# Tuning a nanobody against a bacterial ASCH domain-containing protein

The most distinctive residue at this site on the target, a bacterial ASCH domain-containing protein, is a loop tryptophan, with an aspartate beside it and a helix of charged and nonpolar side chains just beyond. The structures here are predicted and every verdict on binding is inferred from them, with nothing measured.

Target sequence: MRRMSFALTKEQVKNQSKNVTRRQGWANLKPGDLVQPVEKCMGLKKGEKQKLIGGPIRILSNRPEPVDAIRISKNECVREGFPDWTAREFIALYCATNKIKPGDTCNRIHFEYVNPL

Starting nanobody: QVQLVESGGALVQPGGSLRLSCAASGFILGDILSRWYRQAPGKEREWVAYIIYIVGETSYEDSVKGRFTISRDDARNTVYLQMNSLKPEDTAVYYCAKSYTTPDGSYKTSWGQGTQVTVSS

Structure prediction before any mutation:
Amino acid sequence: MRRMSFALTKEQVKNQSKNVTRRQGWANLKPGDLVQPVEKCMGLKKGEKQKLIGGPIRILSNRPEPVDAIRISKNECVREGFPDWTAREFIALYCATNKIKPGDTCNRIHFEYVNPL
Amino acid sequence: QVQLVESGGALVQPGGSLRLSCAASGFILGDILSRWYRQAPGKEREWVAYIIYIVGETSYEDSVKGRFTISRDDARNTVYLQMNSLKPEDTAVYYCAKSYTTPDGSYKTSWGQGTQVTVSS
Repeated sequence: MRRMSFALTKEQVKNQSKNVTRRQGWANLKPGDLVQPVEKCMGLKKGEKQKLIGGPIRILSNRPEPVDAIRISKNECVREGFPDWTAREFIALYCATNKIKPGDTCNRIHFEYVNPL
Repeated sequence: QVQLVESGGALVQPGGSLRLSCAASGFILGDILSRWYRQAPGKEREWVAYIIYIVGETSYEDSVKGRFTISRDDARNTVYLQMNSLKPEDTAVYYCAKSYTTPDGSYKTSWGQGTQVTVSS
């Protein structure tokens, strides 16, 4: 089972209010795949163990799209776990963090929780 | 928890200027994003401007571009909105919001209570 890191949106994964994540480098994830959310995948300190965030998630879809396509739906920032952010703010942070442009491609991954609260 | 207090709202004539301040109190481990919103009577709260801390990027709503400037003073934990060439349409309660990291690596957002700006003859 692959592990996926959720740092900023850790709480939204814990309370299961997040069900979409946009990623670079996750193009091979397919519908039906199981993924284990974790707090940290890399940069663990000596003796530090990877912490799980709840149970597994099941992938529902994984589609390439431009980062700025998030503007199409008002609820996308909520699904991403940023209910108080605008699409403009999400795009700016995502692009700055990943060193890409709004028209560049990301993978929009929609998922469900295997054990819903 | 971080508390935000806006100040600087006032009654001004059209064409006037104001500087709004958003002072943060409490412990802030790391800043992500600060922004200003406004809410005019009978309207939904609308976004005005943001600053993203890690790259210093700023952005503005189209109707305020060239008139408003967001900036920060990290020593005072304060974010500013310089508002020039004010119009009656800028009349609103102005709110700041700050998203910041917590010690466990997640984020939280705090909102201020707002400051009234009135632009009228």

Numbering runs sequentially along each chain and follows no antibody scheme. The tryptophan is target W85. At the start, the nanobody's CDR1 lies against it, CDR2 covers the helix from target R88 to A96, and CDR3 reaches from W85 across to target L8 and K10. Each mutant is made from the best design so far, the incumbent, and compared with it.

1. On this prediction, Y50H+I52K would make binding much weaker. In the incumbent, these CDR2 residues rest on the target helix, Y50 against R88, E89 and A92, and I52 against A92 and L93. The mutant cannot be placed reliably. Putting a charged lysine on a nonpolar patch is a plausible cost, but it can't be separated from the effect of shrinking the tyrosine. Neither mutation is kept.

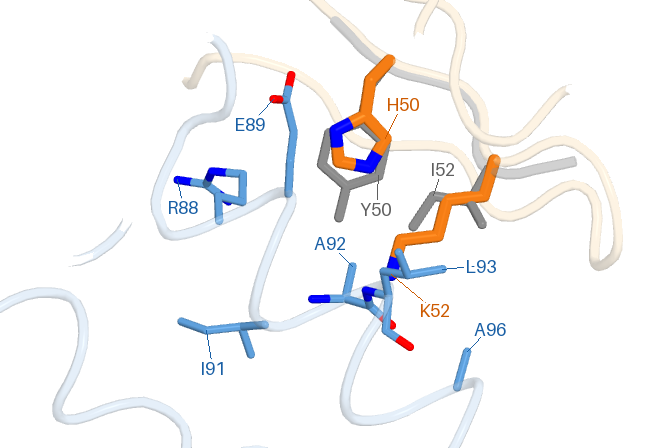
Y50H+I52K laid onto the incumbent's pose near target R88, E89, A92 and L93, with old side chains gray, new ones orange and target residues blue. These views use one predicted model apiece and draw its polar contacts as dashes; the discussion ignores those that don't recur across predictions.

2. Mutant: Y107L; predicted classification: strongly affinity-reducing. Binder Y107, in CDR3, lies against target L8 and F82, pairs its backbone with that of L8, and hydrogen-bonds to the backbone of G81. Leucine gives no dependable pose. It is still hydrophobic, but presumably can't replace the ring's broad face or the hydroxyl's reach. The tyrosine stays.

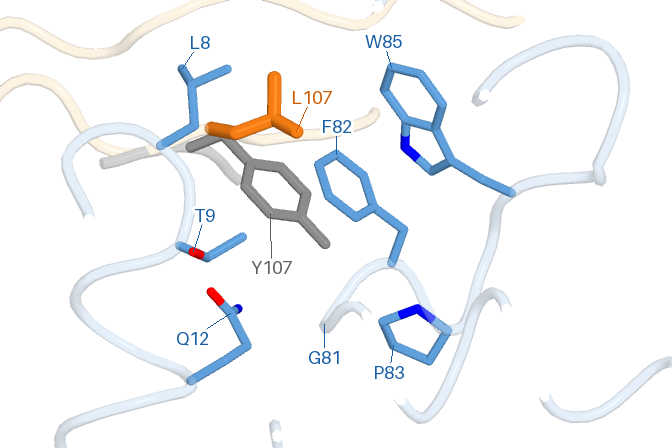
Y107L among target L8, G81, F82 and W85.

3. Expected effect on affinity, G105E: severely detrimental. This CDR3 glycine only grazes target A7, L8 and K10. A glutamate near that lysine might look attractive, yet no convincing complex emerges. The contacts don't explain the loss, though the loop may need glycine's small size or backbone freedom. G105 is retained.

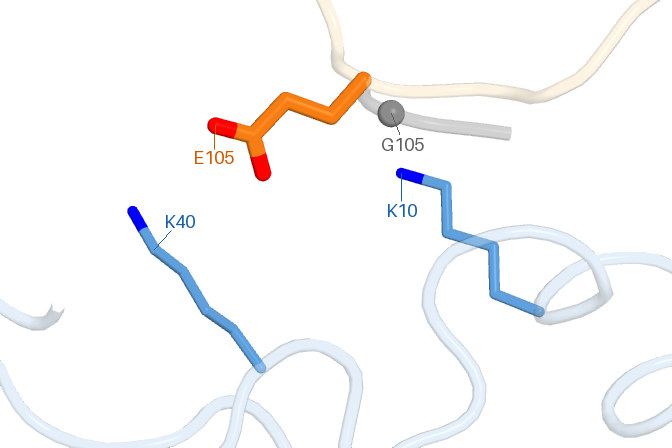
G105E with target K10 and K40.

4. S99V would, on this prediction, weaken binding sharply. Binder S99, in CDR3, both touches target W85 and hydrogen-bonds to it. Valine removes the hydroxyl and adds a branch close to the backbone, so it may lose the bond while crowding the indole ring. Its own contacts are uncertain, and the mutation is dropped.

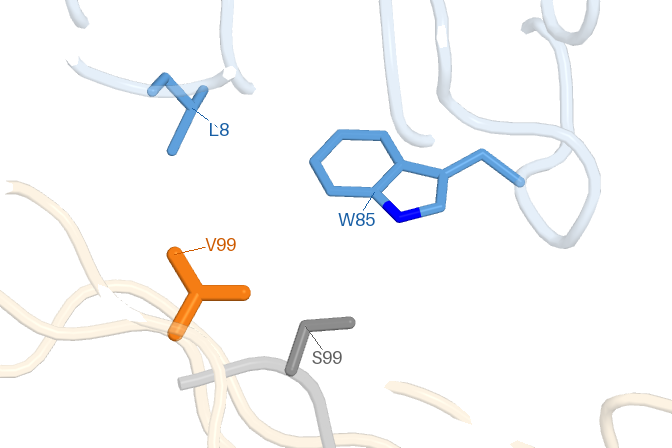
S99V beside target L8 and W85.

5. I32Y is classed as strongly affinity-reducing in the prediction. The CDR1 isoleucine nestles against target W85 and L93, a good match for an aliphatic side chain. Tyrosine is longer, flatter and polar at the tip, and probably doesn't fit that space, although there is no trustworthy pose to check. The starting design remains the incumbent.

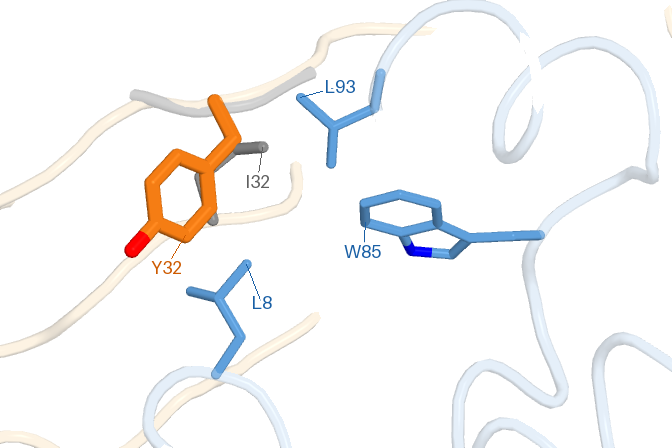
I32Y overlaid on the incumbent's pose, with target L8, W85 and L93.

6. For I54V+Y107V, the expected effect on affinity is very detrimental. Binder I54, in CDR2, only brushes target L93 and T97, whereas binder Y107 engages L8, G81 and F82. The mutant finds no clear binding position. Given mutant 2, losing the tyrosine is the likelier cause, but I54V isn't tested alone. Both are discarded.

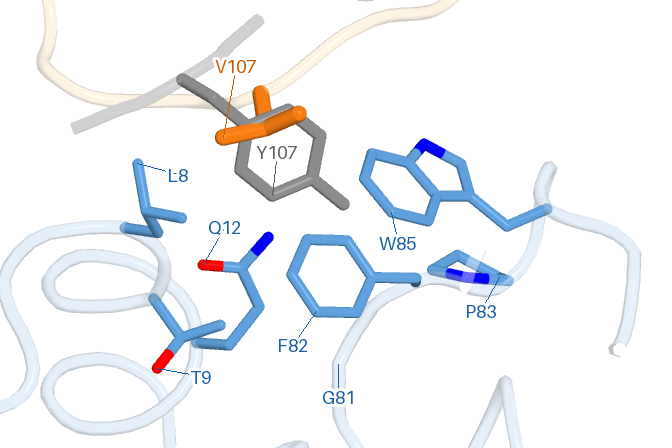
Y107V with target L8, G81, F82 and W85.

7. On this prediction, S106G would make binding stronger. The CDR3 serine skims target A7, L8, K10 and E11, and glycine stays in light contact with the first three. The new contact appears elsewhere, as binder I32 now meets target L8. Removing the side chain may let CDR3 relax so that the nonpolar surfaces close up. S106G is carried forward.

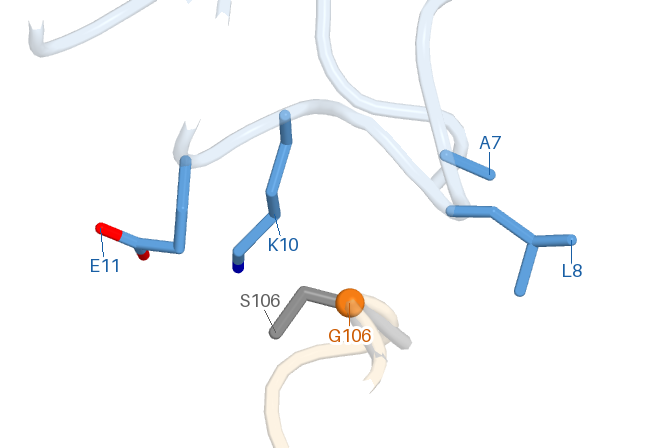
S106G near target A7, L8, K10 and E11.

8. Mutant: R35Y; computed classification: strongly affinity-reducing. Binder R35, in CDR1, lies along target E89, forms a salt bridge with it and hydrogen-bonds to the backbone of D84. With tyrosine, the docking becomes uncertain. A rigid, neutral ring seems a poor substitute for a flexible cation on this acidic patch, so the S106G design stands.

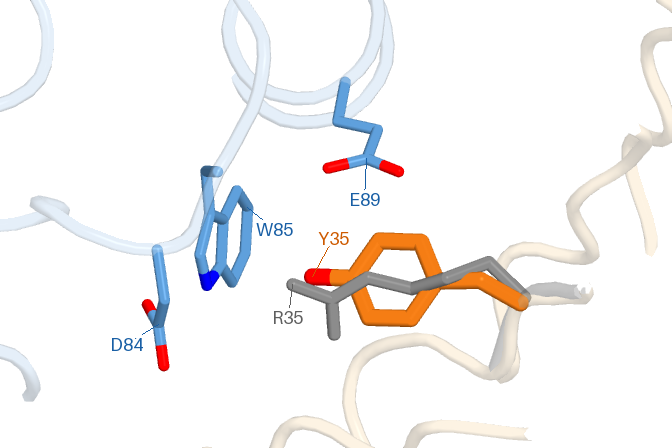
R35Y superimposed on the incumbent's pose, with target D84, W85 and E89.

9. Predicted effect on affinity, T101L+T109E: severely detrimental. In CDR3, T101 hardly reaches target L8, while T109 touches target D84 and hydrogen-bonds to it. Glutamate would set a negative charge against that aspartate, which suggests repulsion. With no reliable structure and two mutations at once, though, the leucine could also be responsible. Neither goes forward.

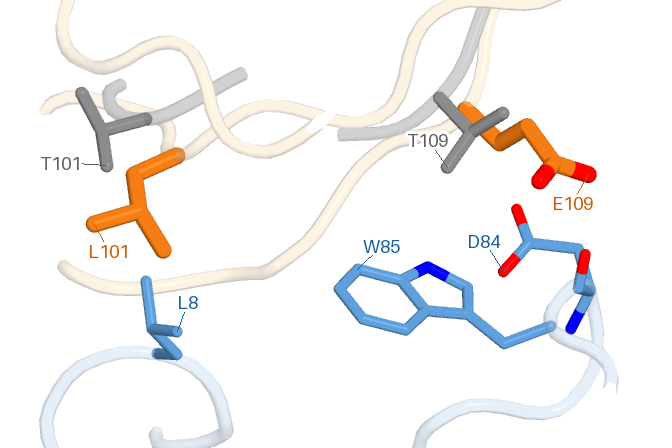
T101L+T109E laid onto the incumbent's pose, with target L8, D84 and W85.

10. R35N would make binding far weaker, according to the prediction. Asparagine can donate hydrogen bonds, but it has no charge to pair with target E89 and is probably too short to reach the D84 backbone. The complex is again poorly defined. Together with R35Y, this suggests that polarity alone can't replace arginine's charge and length. R35 stays.

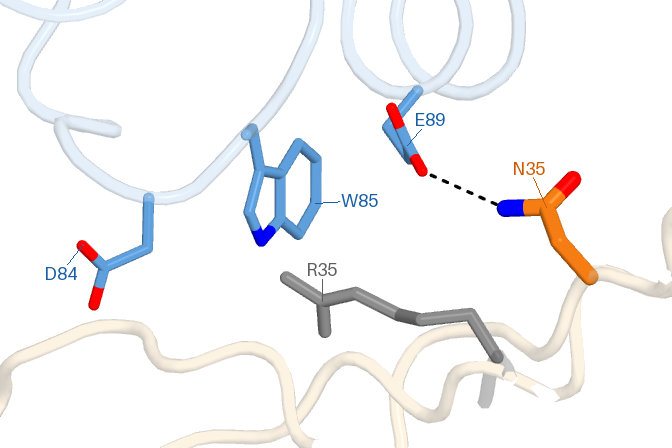
R35N facing target D84, W85 and E89.

11. S99M has a predicted classification of strongly affinity-reducing. Methionine gives up the serine's hydrogen bond to target W85 and needs considerably more room, and no credible pose results. Since branched valine and flexible methionine both fare badly, the position appears to call for something small and polar. The serine is kept.

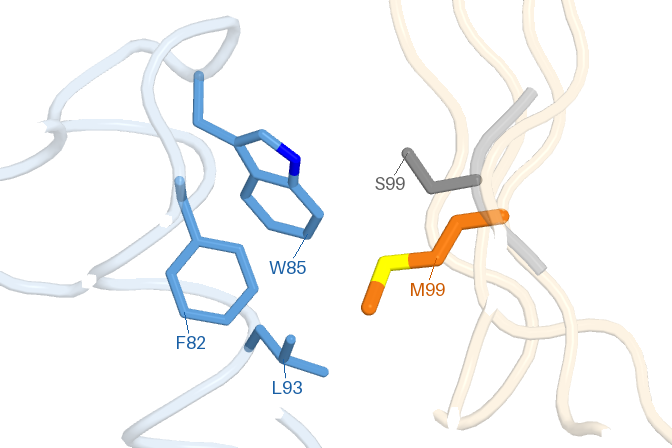
S99M with target F82, W85 and L93.

12. Expected effect on affinity, Y50R: highly beneficial. The CDR2 tyrosine lies against target R88, E89 and A92. Arginine keeps the E89 contact and adds a salt bridge to it, although it also comes near the positive R88. That repulsion may be offset by binder E57, which now forms a salt bridge with R88. Binder I52 also gains contact with target E89, and binder G105 makes a backbone hydrogen bond with target L8. Two packing contacts go, binder R35 with E89 and framework W47 with R88. Better charge pairing along the helix likely outweighs them, and Y50R joins S106G in the incumbent.

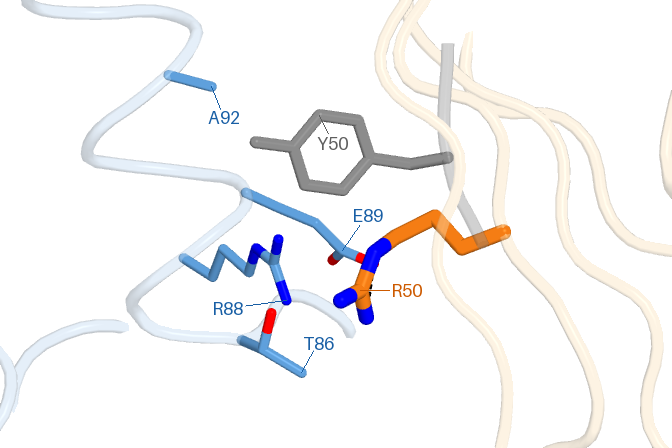
Y50R beside target T86, R88, E89 and A92.

13. On this prediction, L33V would leave binding about the same. The CDR1 leucine touches target W85 and E89. Valine keeps only E89, and binder R35 loses its hydrogen bond to the target D84 backbone. These losses apparently cost little, which hints that R35 matters more for its salt bridge. With no clear gain, L33 stays.

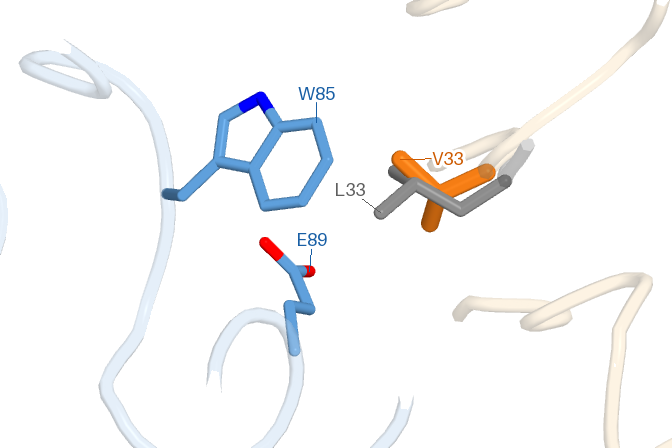
L33V against target W85 and E89.

14. Mutant: I32V; predicted classification: strongly affinity-reducing. In the current incumbent, binder I32 leans on target W85. Valine is just one carbon smaller, yet the nanobody no longer docks convincingly. Read alongside I32Y, this suggests a narrow size window, with valine too short and tyrosine too bulky. The mutation is rejected.

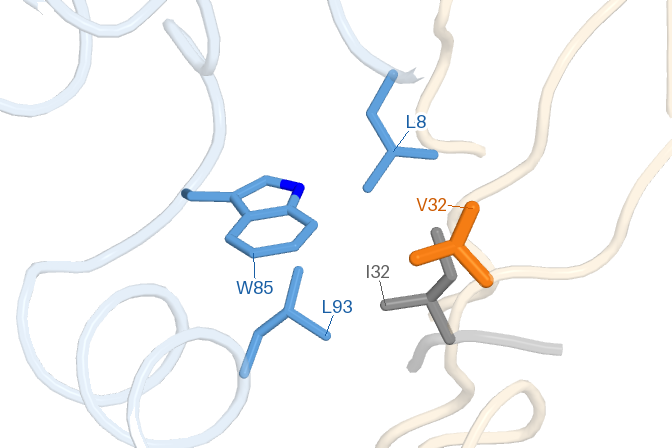
I32V near target L8, W85 and L93.

15. For Y107W, the computed effect on affinity is severely detrimental. Tryptophan retains the tyrosine's current contacts with target L8, F82 and W85, still bonds to the G81 backbone, and even adds P83. However, the backbone pairing with L8 disappears, and binder S99 loses both its hydrogen bond and its packing with W85. The larger ring seems to displace interactions worth more than the one it adds. Y107 remains.

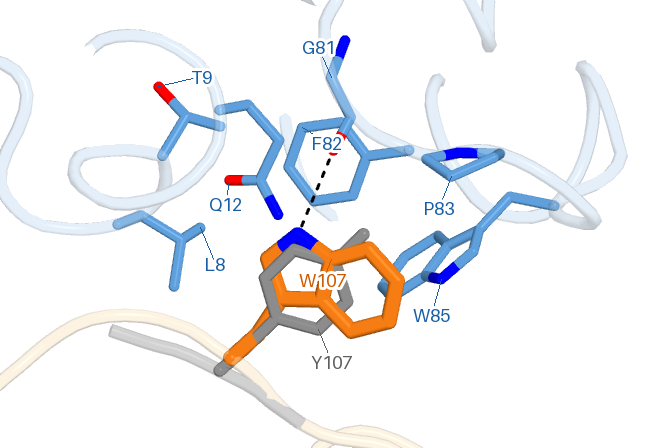
Y107W among target L8, G81, F82, P83 and W85.

16. V55T+E57L is predicted to make binding much weaker. In CDR2, V55 sits at the fringe of target A92 and A96, and E57 holds the salt bridge to target R88. The mutant's placement is unresolved. Leucine can't form that bridge and might leave binder R50 facing R88 with no countercharge, though the more polar threonine may contribute too. Neither is adopted.

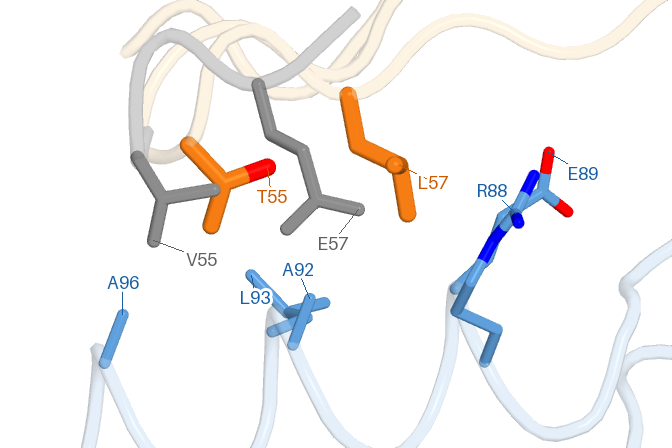
V55T+E57L along target R88, E89, A92, L93 and A96.

17. Mutant: I32L+T101I; computed classification: affinity-enhancing. Leucine preserves the CDR1 contact with target W85, and isoleucine in CDR3 settles against target L8, which threonine scarcely reached. Binder V55 also closes onto target A92, while binder G105 loses its backbone bond to L8 and binder Y107 its contact with W85. Fuller nonpolar coverage of L8 is a reasonable explanation, but neither mutation can be credited alone. Both enter the incumbent.

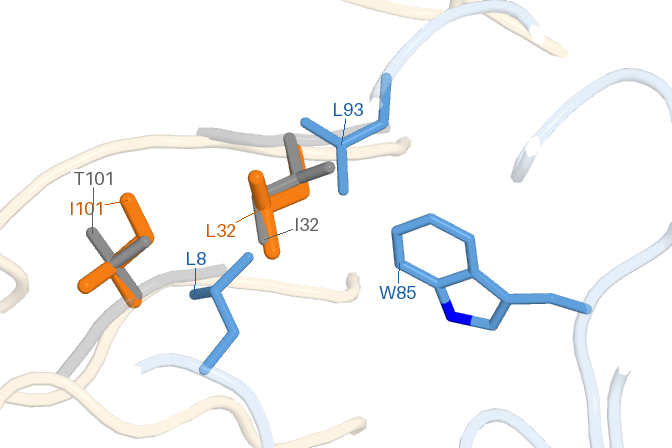
I32L+T101I with target L8, W85 and L93.

18. Expected effect on affinity, S99R+I101L: very detrimental. These CDR3 mutations replace the serine bonded to target W85 and reshape the side chain covering target L8, leaving no dependable model of the complex. An oversized arginine would fit the earlier results at position 99. Still, L101 has now appeared in two losing pairs and can't be cleared. The incumbent is unchanged.

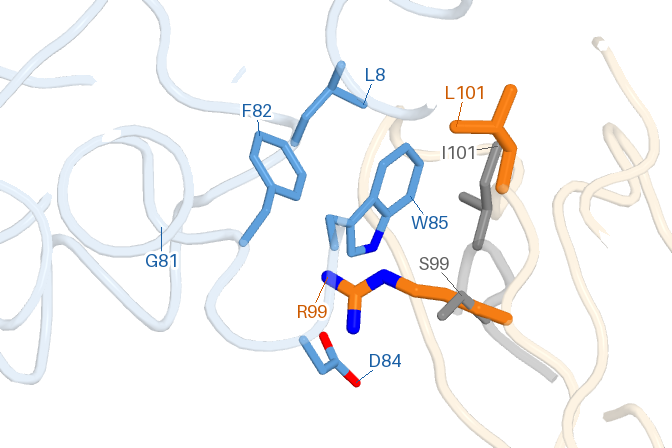
S99R+I101L near target L8, F82, D84 and W85.

19. On this prediction, Y107G would make binding far weaker. Glycine removes the ring that covers target L8 and F82, along with the hydroxyl available to G81. Its backbone could in principle still pair with L8, but no well-defined pose is found, so the side chain probably helps hold this part of CDR3 in place. Tyrosine is retained.

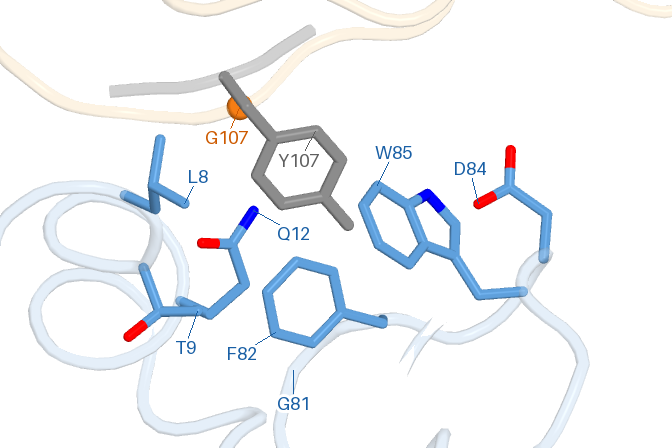
Y107G overlaid on the incumbent's pose, with target L8, G81, F82 and W85.

The best design overall is mutant 17, which carries I32L+Y50R+T101I+S106G. Its interface is modelled with confidence, and it is predicted to bind far better than the starting nanobody.

Final sequence: QVQLVESGGALVQPGGSLRLSCAASGFILGDLLSRWYRQAPGKEREWVARIIYIVGETSYEDSVKGRFTISRDDARNTVYLQMNSLKPEDTAVYYCAKSYITPDGGYKTSWGQGTQVTVSS

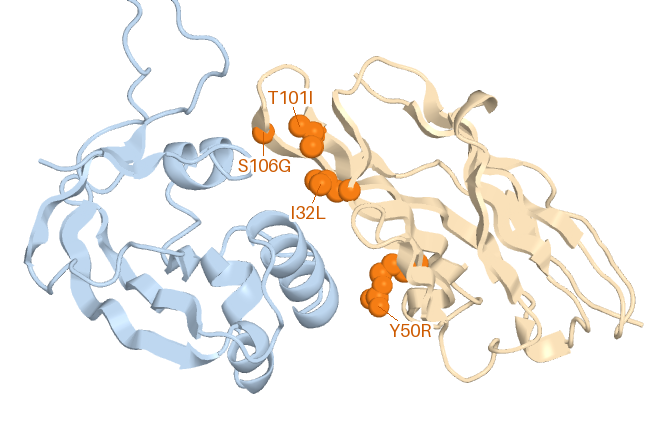
The whole final complex, with the target pale blue, the binder pale orange and the side chains that differ from the start as orange spheres.

So what does this target want? Around target W85 and L8, the predictions favor a close fit: leucine or isoleucine at binder position 32, a small hydrogen-bonding serine at 99, and tyrosine at 107 to cover L8 and F82 while bonding to G81. Isoleucine at 101 is favored in combination with L32, and position 33 accepts leucine or valine. Glycine is preferred at 105 and 106, possibly for the loop shape it allows.

On the charged side, the predictions favor arginines at binder positions 35 and 50 to pair with target E89. The best design also has E57 opposite target R88 and T109 bonded to target D84, though both are changed only in double mutants. Its aliphatic residues at 52, 54 and 55 cover the helix around target A92, L93 and A96.

The predictions argue against bulk at binder position 99, a smaller or larger replacement for Y107, valine or tyrosine at 32, a neutral residue at 35 and glutamate at 105. Less certainly, they also discourage lysine at 52, glutamate at 109 and removing the negative charge at 57.